The surface this binder covers on glutathione disulfide reductase is a largely nonpolar patch of beta sheet, edged with lysines and flanked by helices, one rich in hydrophobic side chains and another in polar ones. The binder, a 64-residue miniprotein, lays two helices across it.

Target sequence: MLWQVALAEGHALADTLYNNLPRTADHTNVPSAVFTSPPVSCVGYTETQARQVYGEIDVYVSKFTPLRHTLSKRDEKTFMKLIVDRKTDRVVGAHMVGADAPEIIQGVAIAVKCGATKKQFDSTVGIHPSAAEEFVTMRTKRE

Starting binder: MSKAERIAQVEEMRAYYDRKLTYLAAALERIGSRGSLRIARRLYRIITLVERAAYEAIERIRAQ

Structure prediction before any mutation:
């Protein structure tokens, strides 16, 4: 299961760097070959950063199979996450795992930099069919 | 353990790694060298993969 692999990668990296951060940050090769994943891209804050800067946040998540993968017989799911400042409704983080993640996040990054709100995301007409349209249709908050 | 308790445990572990890896990435960004920034970007990728893995684990618990 990818959960256990992702945890093992995070554990190994955090332990290595935490214990050696001042001495090895400039010259340490990070082990990267053990785990192959689909493209991963993000913009803005992690959830921890967003809580530190804004306090209360809402986190939206979605997992789905893009139509393109159905036609190509690829089995990988796309995962998306939005982090929203509850006070202002601004989207302050966007994260994606899946095909086209860099291209889609690049477009979303402009909106995040401009201070777009979750309401503005939701009011944008999605381009169907596309994986990217999921970013303007996310309704499921993570508890 | 109940479903609710198992889901809470997965969420606690997810939040733990988000915090730990965020702090580490922030420290590397303060150093600011080309190498440390490359490592920080990899940490942000790992955080996102942990998020997906936690989501999938919770889906499996709910389906039981």
């Amino acid at each position: 299961m990818l959960w256990q692999v992702a945890l093992a990668e995070g554990h190994a990296l955090a332990d290595t760097l935490y214990n050696n951060l001042p001495r090895t940050a400039d010259h340490t090769n990070v082990p990267s070959a053990v785990f192959t994943s689909p493209p991963v891209s993000c913009v803005g804050y992690t959830e921890t950063q967003a809580r530190q800067v804004y306090g209360e946040i809402d986190v939206y998540v979605s997992k789905f199979t893009p139509l393109r993968h159905t036609l190509s017989k690829r089995d990988e799911k796309t995962f998306m996450k939005l982090i929203v400042d509850r006070k202002t409704d601004r989207v302050v983080g966007a994260h994606m795992v899946g095909a086209d993640a860099p291209e889609i996040i690049q477009g979303v990054a402009i909106a995040v930099k401009c201070g777009a709100t979750k309401k503005q995301f939701d009011s944008t007409v999605g381009i169907h069919p596309s994986a990217a349209e999921e970013f303007v249709t996310m309704r499921t908050k993570r508890e | 353990m109940s479903k609710a308790e198992r889901i809470a445990q997965v969420e606690e572990m997810r939040a733990y790694y988000d915090r730990k890896l965020t702090y580490l990435a922030a420290a590397l960004e303060r150093i600011g060298s080309r190498g440390s920034l490359r490592i920080a970007r990899r940490l942000y990728r790992i955080i996102t993969l942990v998020e997906r893995a936690a989501y999938e684990a919770i889906e499996r618990i709910r389906a039981q």

Each step changes the baseline, meaning the best design so far. The structures and binding effects may be plausible, but all are computed and none is measured.

Step 1. What impact does leucine in place of the binder's Lys20 have on binding strength?

Prediction: Binding is essentially unaffected. On the first helix, lysine only grazes target Tyr18, whereas leucine rests against target Ala14, and binder Ile31 picks up target Pro22. These added nonpolar contacts bring no clear advantage, so the baseline keeps Lys20.

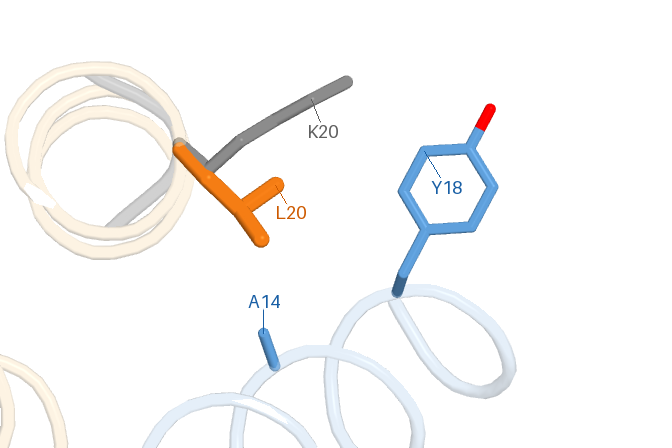
Leucine in place of Lys20 near target Ala14 and Tyr18, with the old side chain gray, the new one orange and target residues blue. The close-ups each come from a single predicted structure, whose polar contacts are dashed; the description keeps to bonds found in a majority of the models.

Step 2. If the baseline acquires asparagine in place of Glu59, which way does binding move?

Prediction: Sharply downward, most likely. Glu59, on the second helix, forms a salt bridge with target Lys63, and the variant has no reliable placement on the target. A shorter, neutral side chain presumably cannot replace that charge pairing. Glu59 stays.

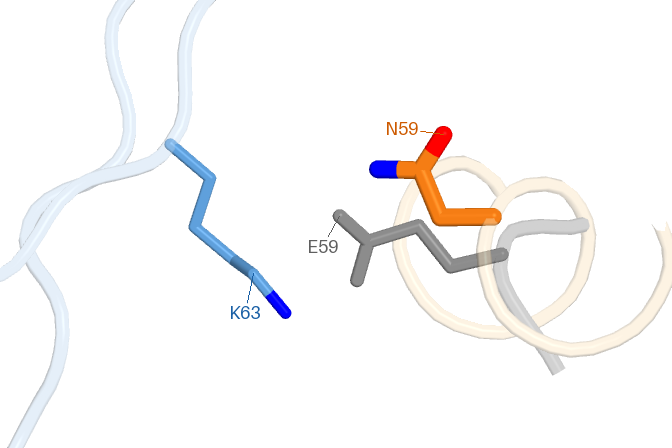
Asparagine in place of Glu59, overlaid on the baseline pose beside target Lys63.

Step 3. Will histidine in place of Leu49 let the binder engage the target more strongly?

Prediction: No, far less strongly. Leu49, midway along the second helix, sits against target Val40 and Val97 in the sheet. With histidine, no convincing complex emerges, probably because a polar ring suits these valines poorly. The change is dropped.

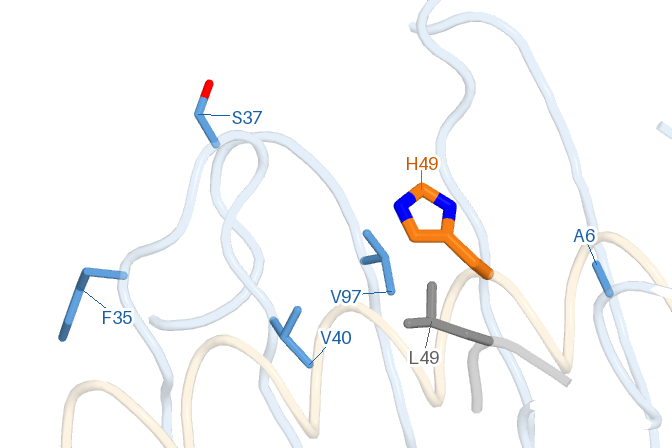
Histidine in place of Leu49, among target Ala6, Phe35, Ser37, Val40 and Val97.

Step 4. Does putting lysine in place of both Arg45 and Ile47 sacrifice the binder's grip?

Prediction: Yes, much of it is lost. On the second helix, Arg45 lies against target Val40 and Ile47 just brushes target Thr46. The variant's position is too uncertain to assign new contacts, and this step cannot divide the loss between the changes. Neither is kept.

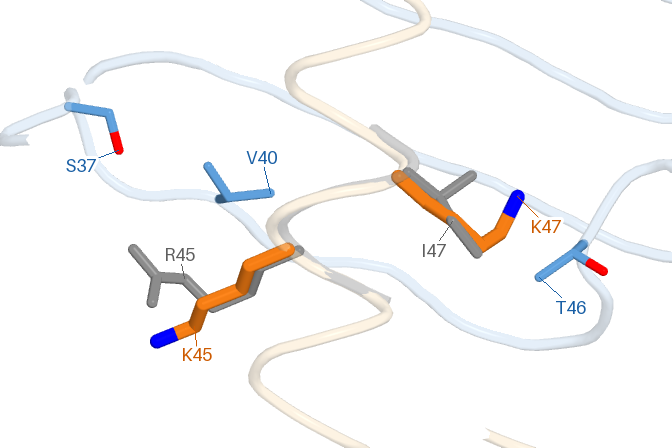
Lysines in place of Arg45 and Ile47, overlaid on the baseline pose near target Ser37, Val40 and Thr46.

Step 5. Would a binder with methionine in place of Arg14 bind more weakly than the baseline, or more strongly?

Prediction: Much more weakly, most likely. From the first helix, Arg14 makes a salt bridge with target Glu47, although it also approaches the target's positive Lys81 and Arg142. Methionine removes the charge and leaves no dependable pose, suggesting that the attraction outweighs the repulsion. Arg14 remains.

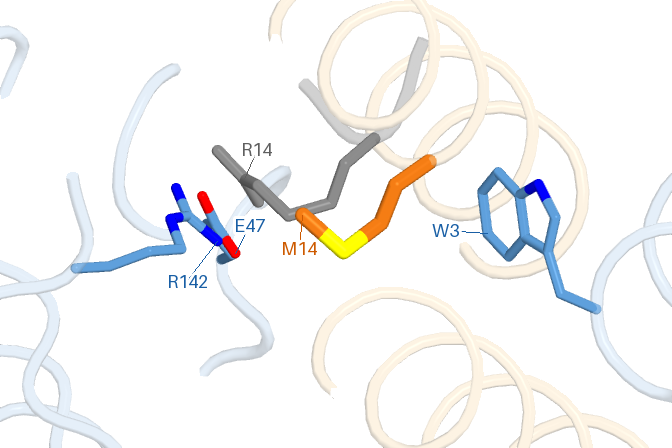
Methionine in place of Arg14, with target Trp3, Glu47 and Arg142.

Step 6. How does methionine in place of the binder's Arg19 affect binding strength?

Prediction: Strength decreases greatly. Arg19, on the first helix, leans on target Thr48, while the variant cannot be placed with confidence. Methionine could in principle pack there too, so the contacts do not explain so large a loss. The baseline stands.

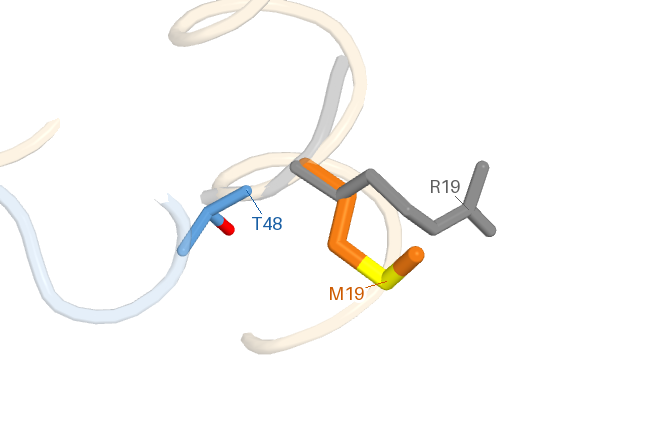
Methionine in place of Arg19, superimposed on the baseline pose beside target Thr48.

Step 7. Suppose the baseline takes lysine in place of both Ile39 and Arg60. Where does binding go?

Prediction: Far downward, most likely. Toward opposite ends of the second helix, Ile39 nestles against target Leu17 and Arg60 skims target Met1. The variant lacks a credible binding arrangement. A charge beside that leucine may be costly, but this pair does not isolate it. Both changes are discarded.

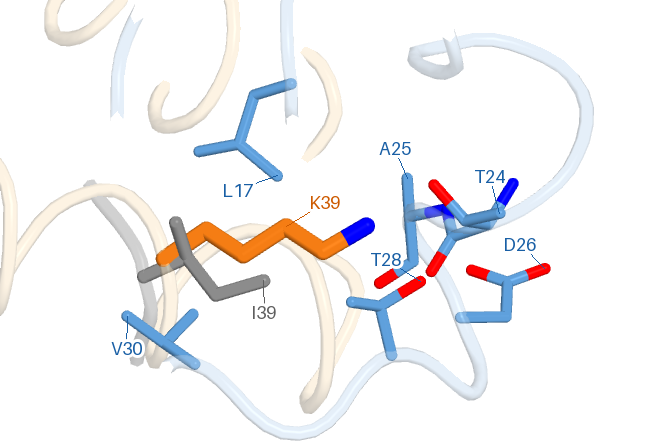
Lysine in place of Ile39, overlaid on the baseline pose near target Leu17, Ala25 and Val30.

Step 8. Will the binder hold the target more strongly with asparagine in place of Ile47?

Prediction: No, much less strongly. This second-helix isoleucine hardly reaches target Thr46, yet with asparagine the whole pose becomes uncertain. So light a contact explains little. Since lysine here also belonged to a losing variant, a nonpolar side chain may help support the binder's own fold. Ile47 is retained.

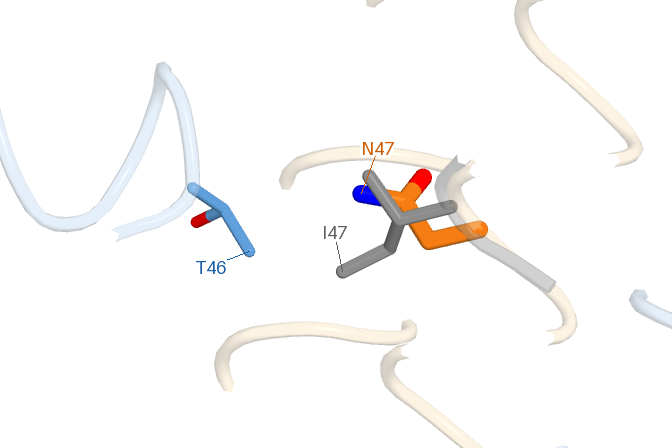
Asparagine in place of Ile47, beside target Thr46.

Step 9. Does methionine in place of the binder's Arg60 cost binding strength?

Prediction: Yes, a great deal. Near the end of the second helix, Arg60 has only a glancing contact with target Met1, but the variant finds no trustworthy pose. The contacts leave this result unexplained, and arginine stays.

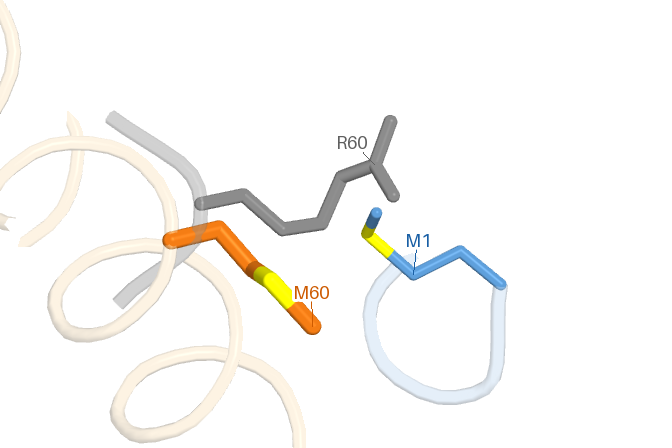
Methionine in place of Arg60, superimposed on the baseline pose near target Met1.

Step 10. With threonine in place of Val10 and asparagine in place of Tyr55, would the binder be weaker or stronger than the baseline?

Prediction: Far weaker, most likely. Val10 on the first helix meets target Trp3, and Tyr55 on the second covers target Val61, Lys63 and Phe79. The variant has no well-defined seat. Both changes give up nonpolar surface, a plausible cause, though their shares are unknown. Neither carries forward.

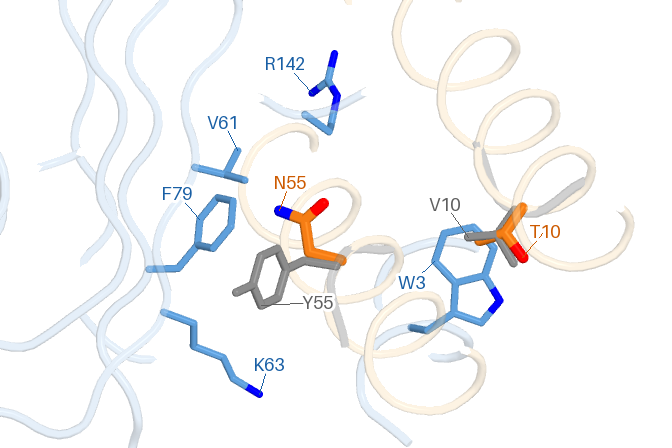
Threonine in place of Val10 and asparagine in place of Tyr55, overlaid on the baseline pose with target Trp3, Val61, Lys63 and Phe79.

Step 11. What does histidine in place of the binder's Asp18 do to binding strength?

Prediction: Strength falls steeply. Despite lying near the like-charged target Glu47, Asp18 on the first helix hydrogen bonds to target Thr48, including its backbone. Histidine yields no reliable complex, perhaps because its ring cannot reproduce the bonding geometry of a compact carboxylate. Asp18 is kept.

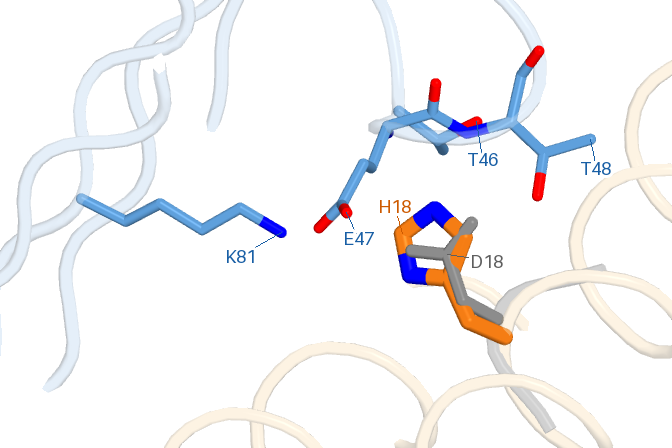
Histidine in place of Asp18, overlaid on the baseline pose near target Thr46, Glu47, Thr48 and Lys81.

Step 12. If the baseline acquires tyrosine in place of Arg52, which way does binding move?

Prediction: Sharply upward, most likely. Arg52 on the second helix lies across target Phe79 and Val97. Tyrosine keeps those contacts and also presses against target Lys63. An aromatic ring probably suits this nonpolar patch better, and it can approach the lysine without charge repulsion. This variant becomes the baseline.

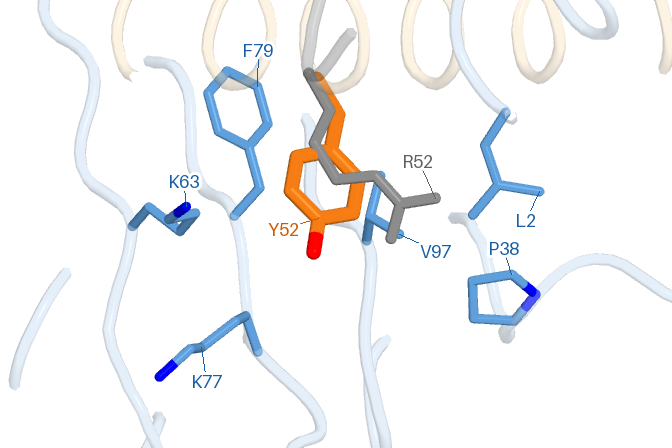
Tyrosine in place of Arg52, with target Lys63, Lys77, Phe79 and Val97.

Step 13. Will glutamate in place of Arg14 let the binder engage the target more strongly?

Prediction: No, far less strongly. The first-helix arginine pairs with target Glu47, and reversing its charge leaves the pose unresolved. The target's nearby Lys81 and Arg142 apparently do not compensate. Together with the methionine result, this suggests that the position needs a positive partner for Glu47. The change is rejected.

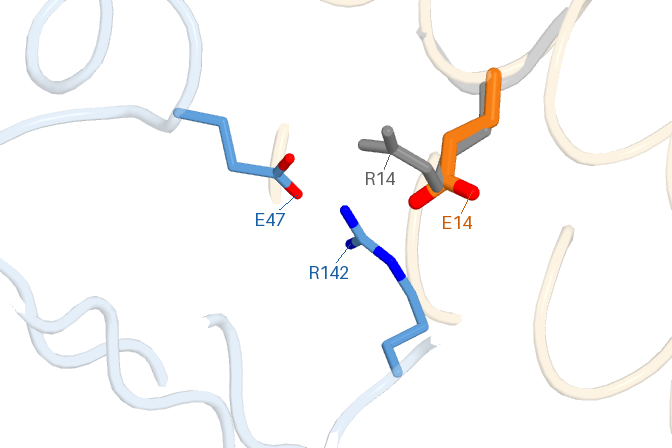
Glutamate in place of Arg14, superimposed on the baseline pose near target Glu47 and Arg142.

Step 14. Does the binder sacrifice strength with glutamate in place of Arg19 and valine in place of Tyr52?

Prediction: Yes, strength is sacrificed. Glu19 preserves the arginine's backbone hydrogen bond to target Thr48 but not its packing. Val52 still touches target Phe79 and Val97 but no longer reaches Lys63. The binder also shifts: its Ile46 gains target Gly10, its Arg42 leaves target Val30, and its own Thr48 trades packing and a hydrogen bond with target His95 for contact with target Val97. Valine's smaller reach may contribute, but either change could be responsible. The baseline keeps Arg19 and Tyr52.

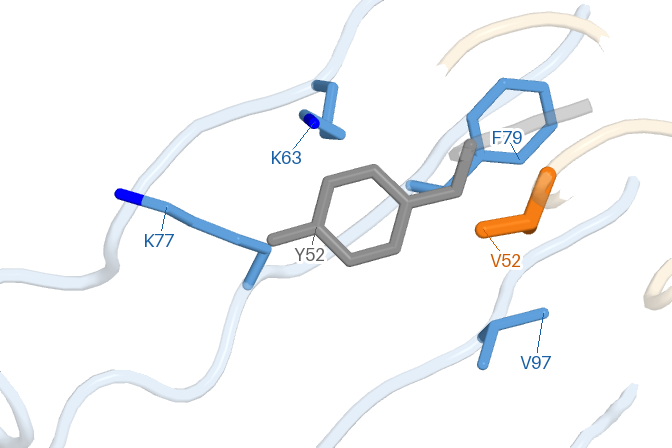
Valine in place of Tyr52, with target Lys63, Lys77, Phe79 and Val97.

Step 15. Would a binder with glutamate in place of Ala26 bind more weakly than the baseline, or more strongly?

Prediction: More strongly, most likely. Ala26 on the first helix has no consistent contact with the target. Glutamate hydrogen bonds to target Gln49, and binder Tyr23 gains packing against target Thr48. The longer, polar side chain seems to reach a partner that alanine cannot. Glu26 joins Tyr52 in the baseline.

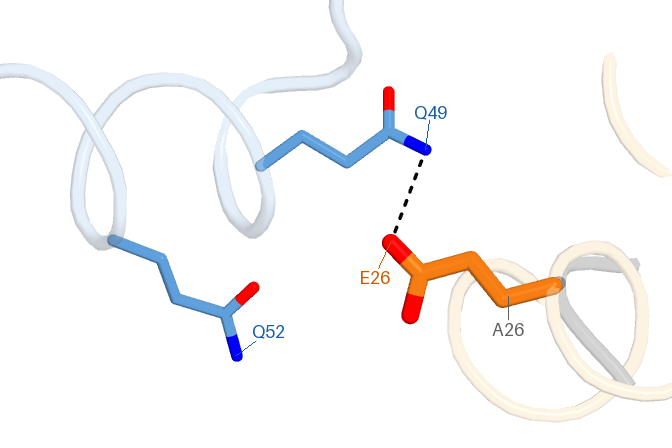
Glutamate in place of Ala26, near target Gln49 and Gln52.

Step 16. What is the impact on binding of alanine in place of the binder's Gln9, together with serine in place of its Glu51?

Prediction: Binding strength increases. Position 9, on the first helix, makes no lasting target contact either way. On the second helix, Glu51 lies against target Phe79, Lys81 and Arg142 and forms salt bridges with those basic residues, but it also sits near target Glu47. Serine still packs against Phe79 and Lys81 and hydrogen bonds to the lysine, while binder Ile47 settles onto target Thr46. Relief of repulsion may outweigh the lost salt bridges, or alanine may steady its helix; neither change is tested alone. Both carry forward.

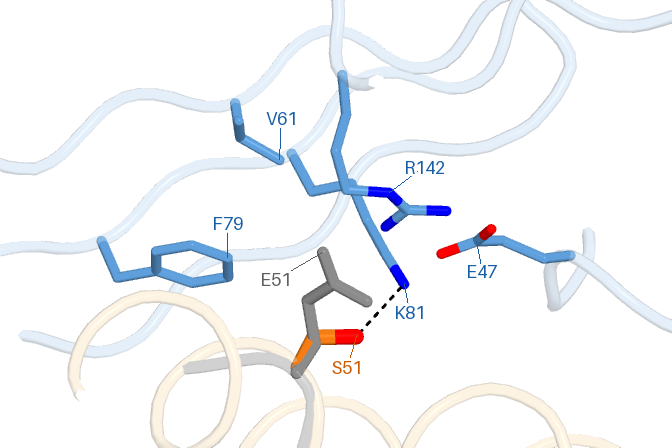
Serine in place of Glu51, among target Glu47, Val61, Phe79, Lys81 and Arg142.

The best design overall carries Ala9, Glu26, Ser51 and Tyr52. It is predicted to bind far better than the start, with a confidently modelled interface.

Final binder: MSKAERIAAVEEMRAYYDRKLTYLAEALERIGSRGSLRIARRLYRIITLVSYAAYEAIERIRAQ

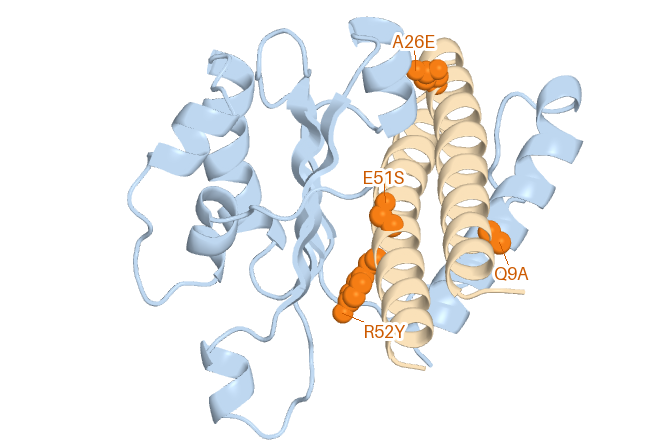
The final complex, with the target pale blue, the binder pale orange and side chains that differ from the start as orange spheres.

Over the target's sheet, the predictions favor nonpolar and aromatic side chains from the binder's second helix: Leu49 against target Val40 and Val97, and Tyr52 and Tyr55 against target Phe79 and Lys63. Around them, binder Glu56 and Glu59 pair with that lysine, binder Thr48 hydrogen bonds to target His95, and a small, neutral Ser51 is favored, at least alongside Ala9.

Along the target's polar helix, they favor matched charges and hydrogen bonds: binder Arg14 for target Glu47, binder Asp18 for target Thr48, and binder Glu26 for target Gln49. They also favor keeping the binder's Arg19, Ile47 and Arg60, although contacts alone do not show why. The binder changes they disfavor include a polar ring at position 49, a neutral or reversed charge at 14, loss of the carboxylate at 18 or 59, and combinations that make hydrophobic contact residues polar or shrink the tyrosines over the sheet.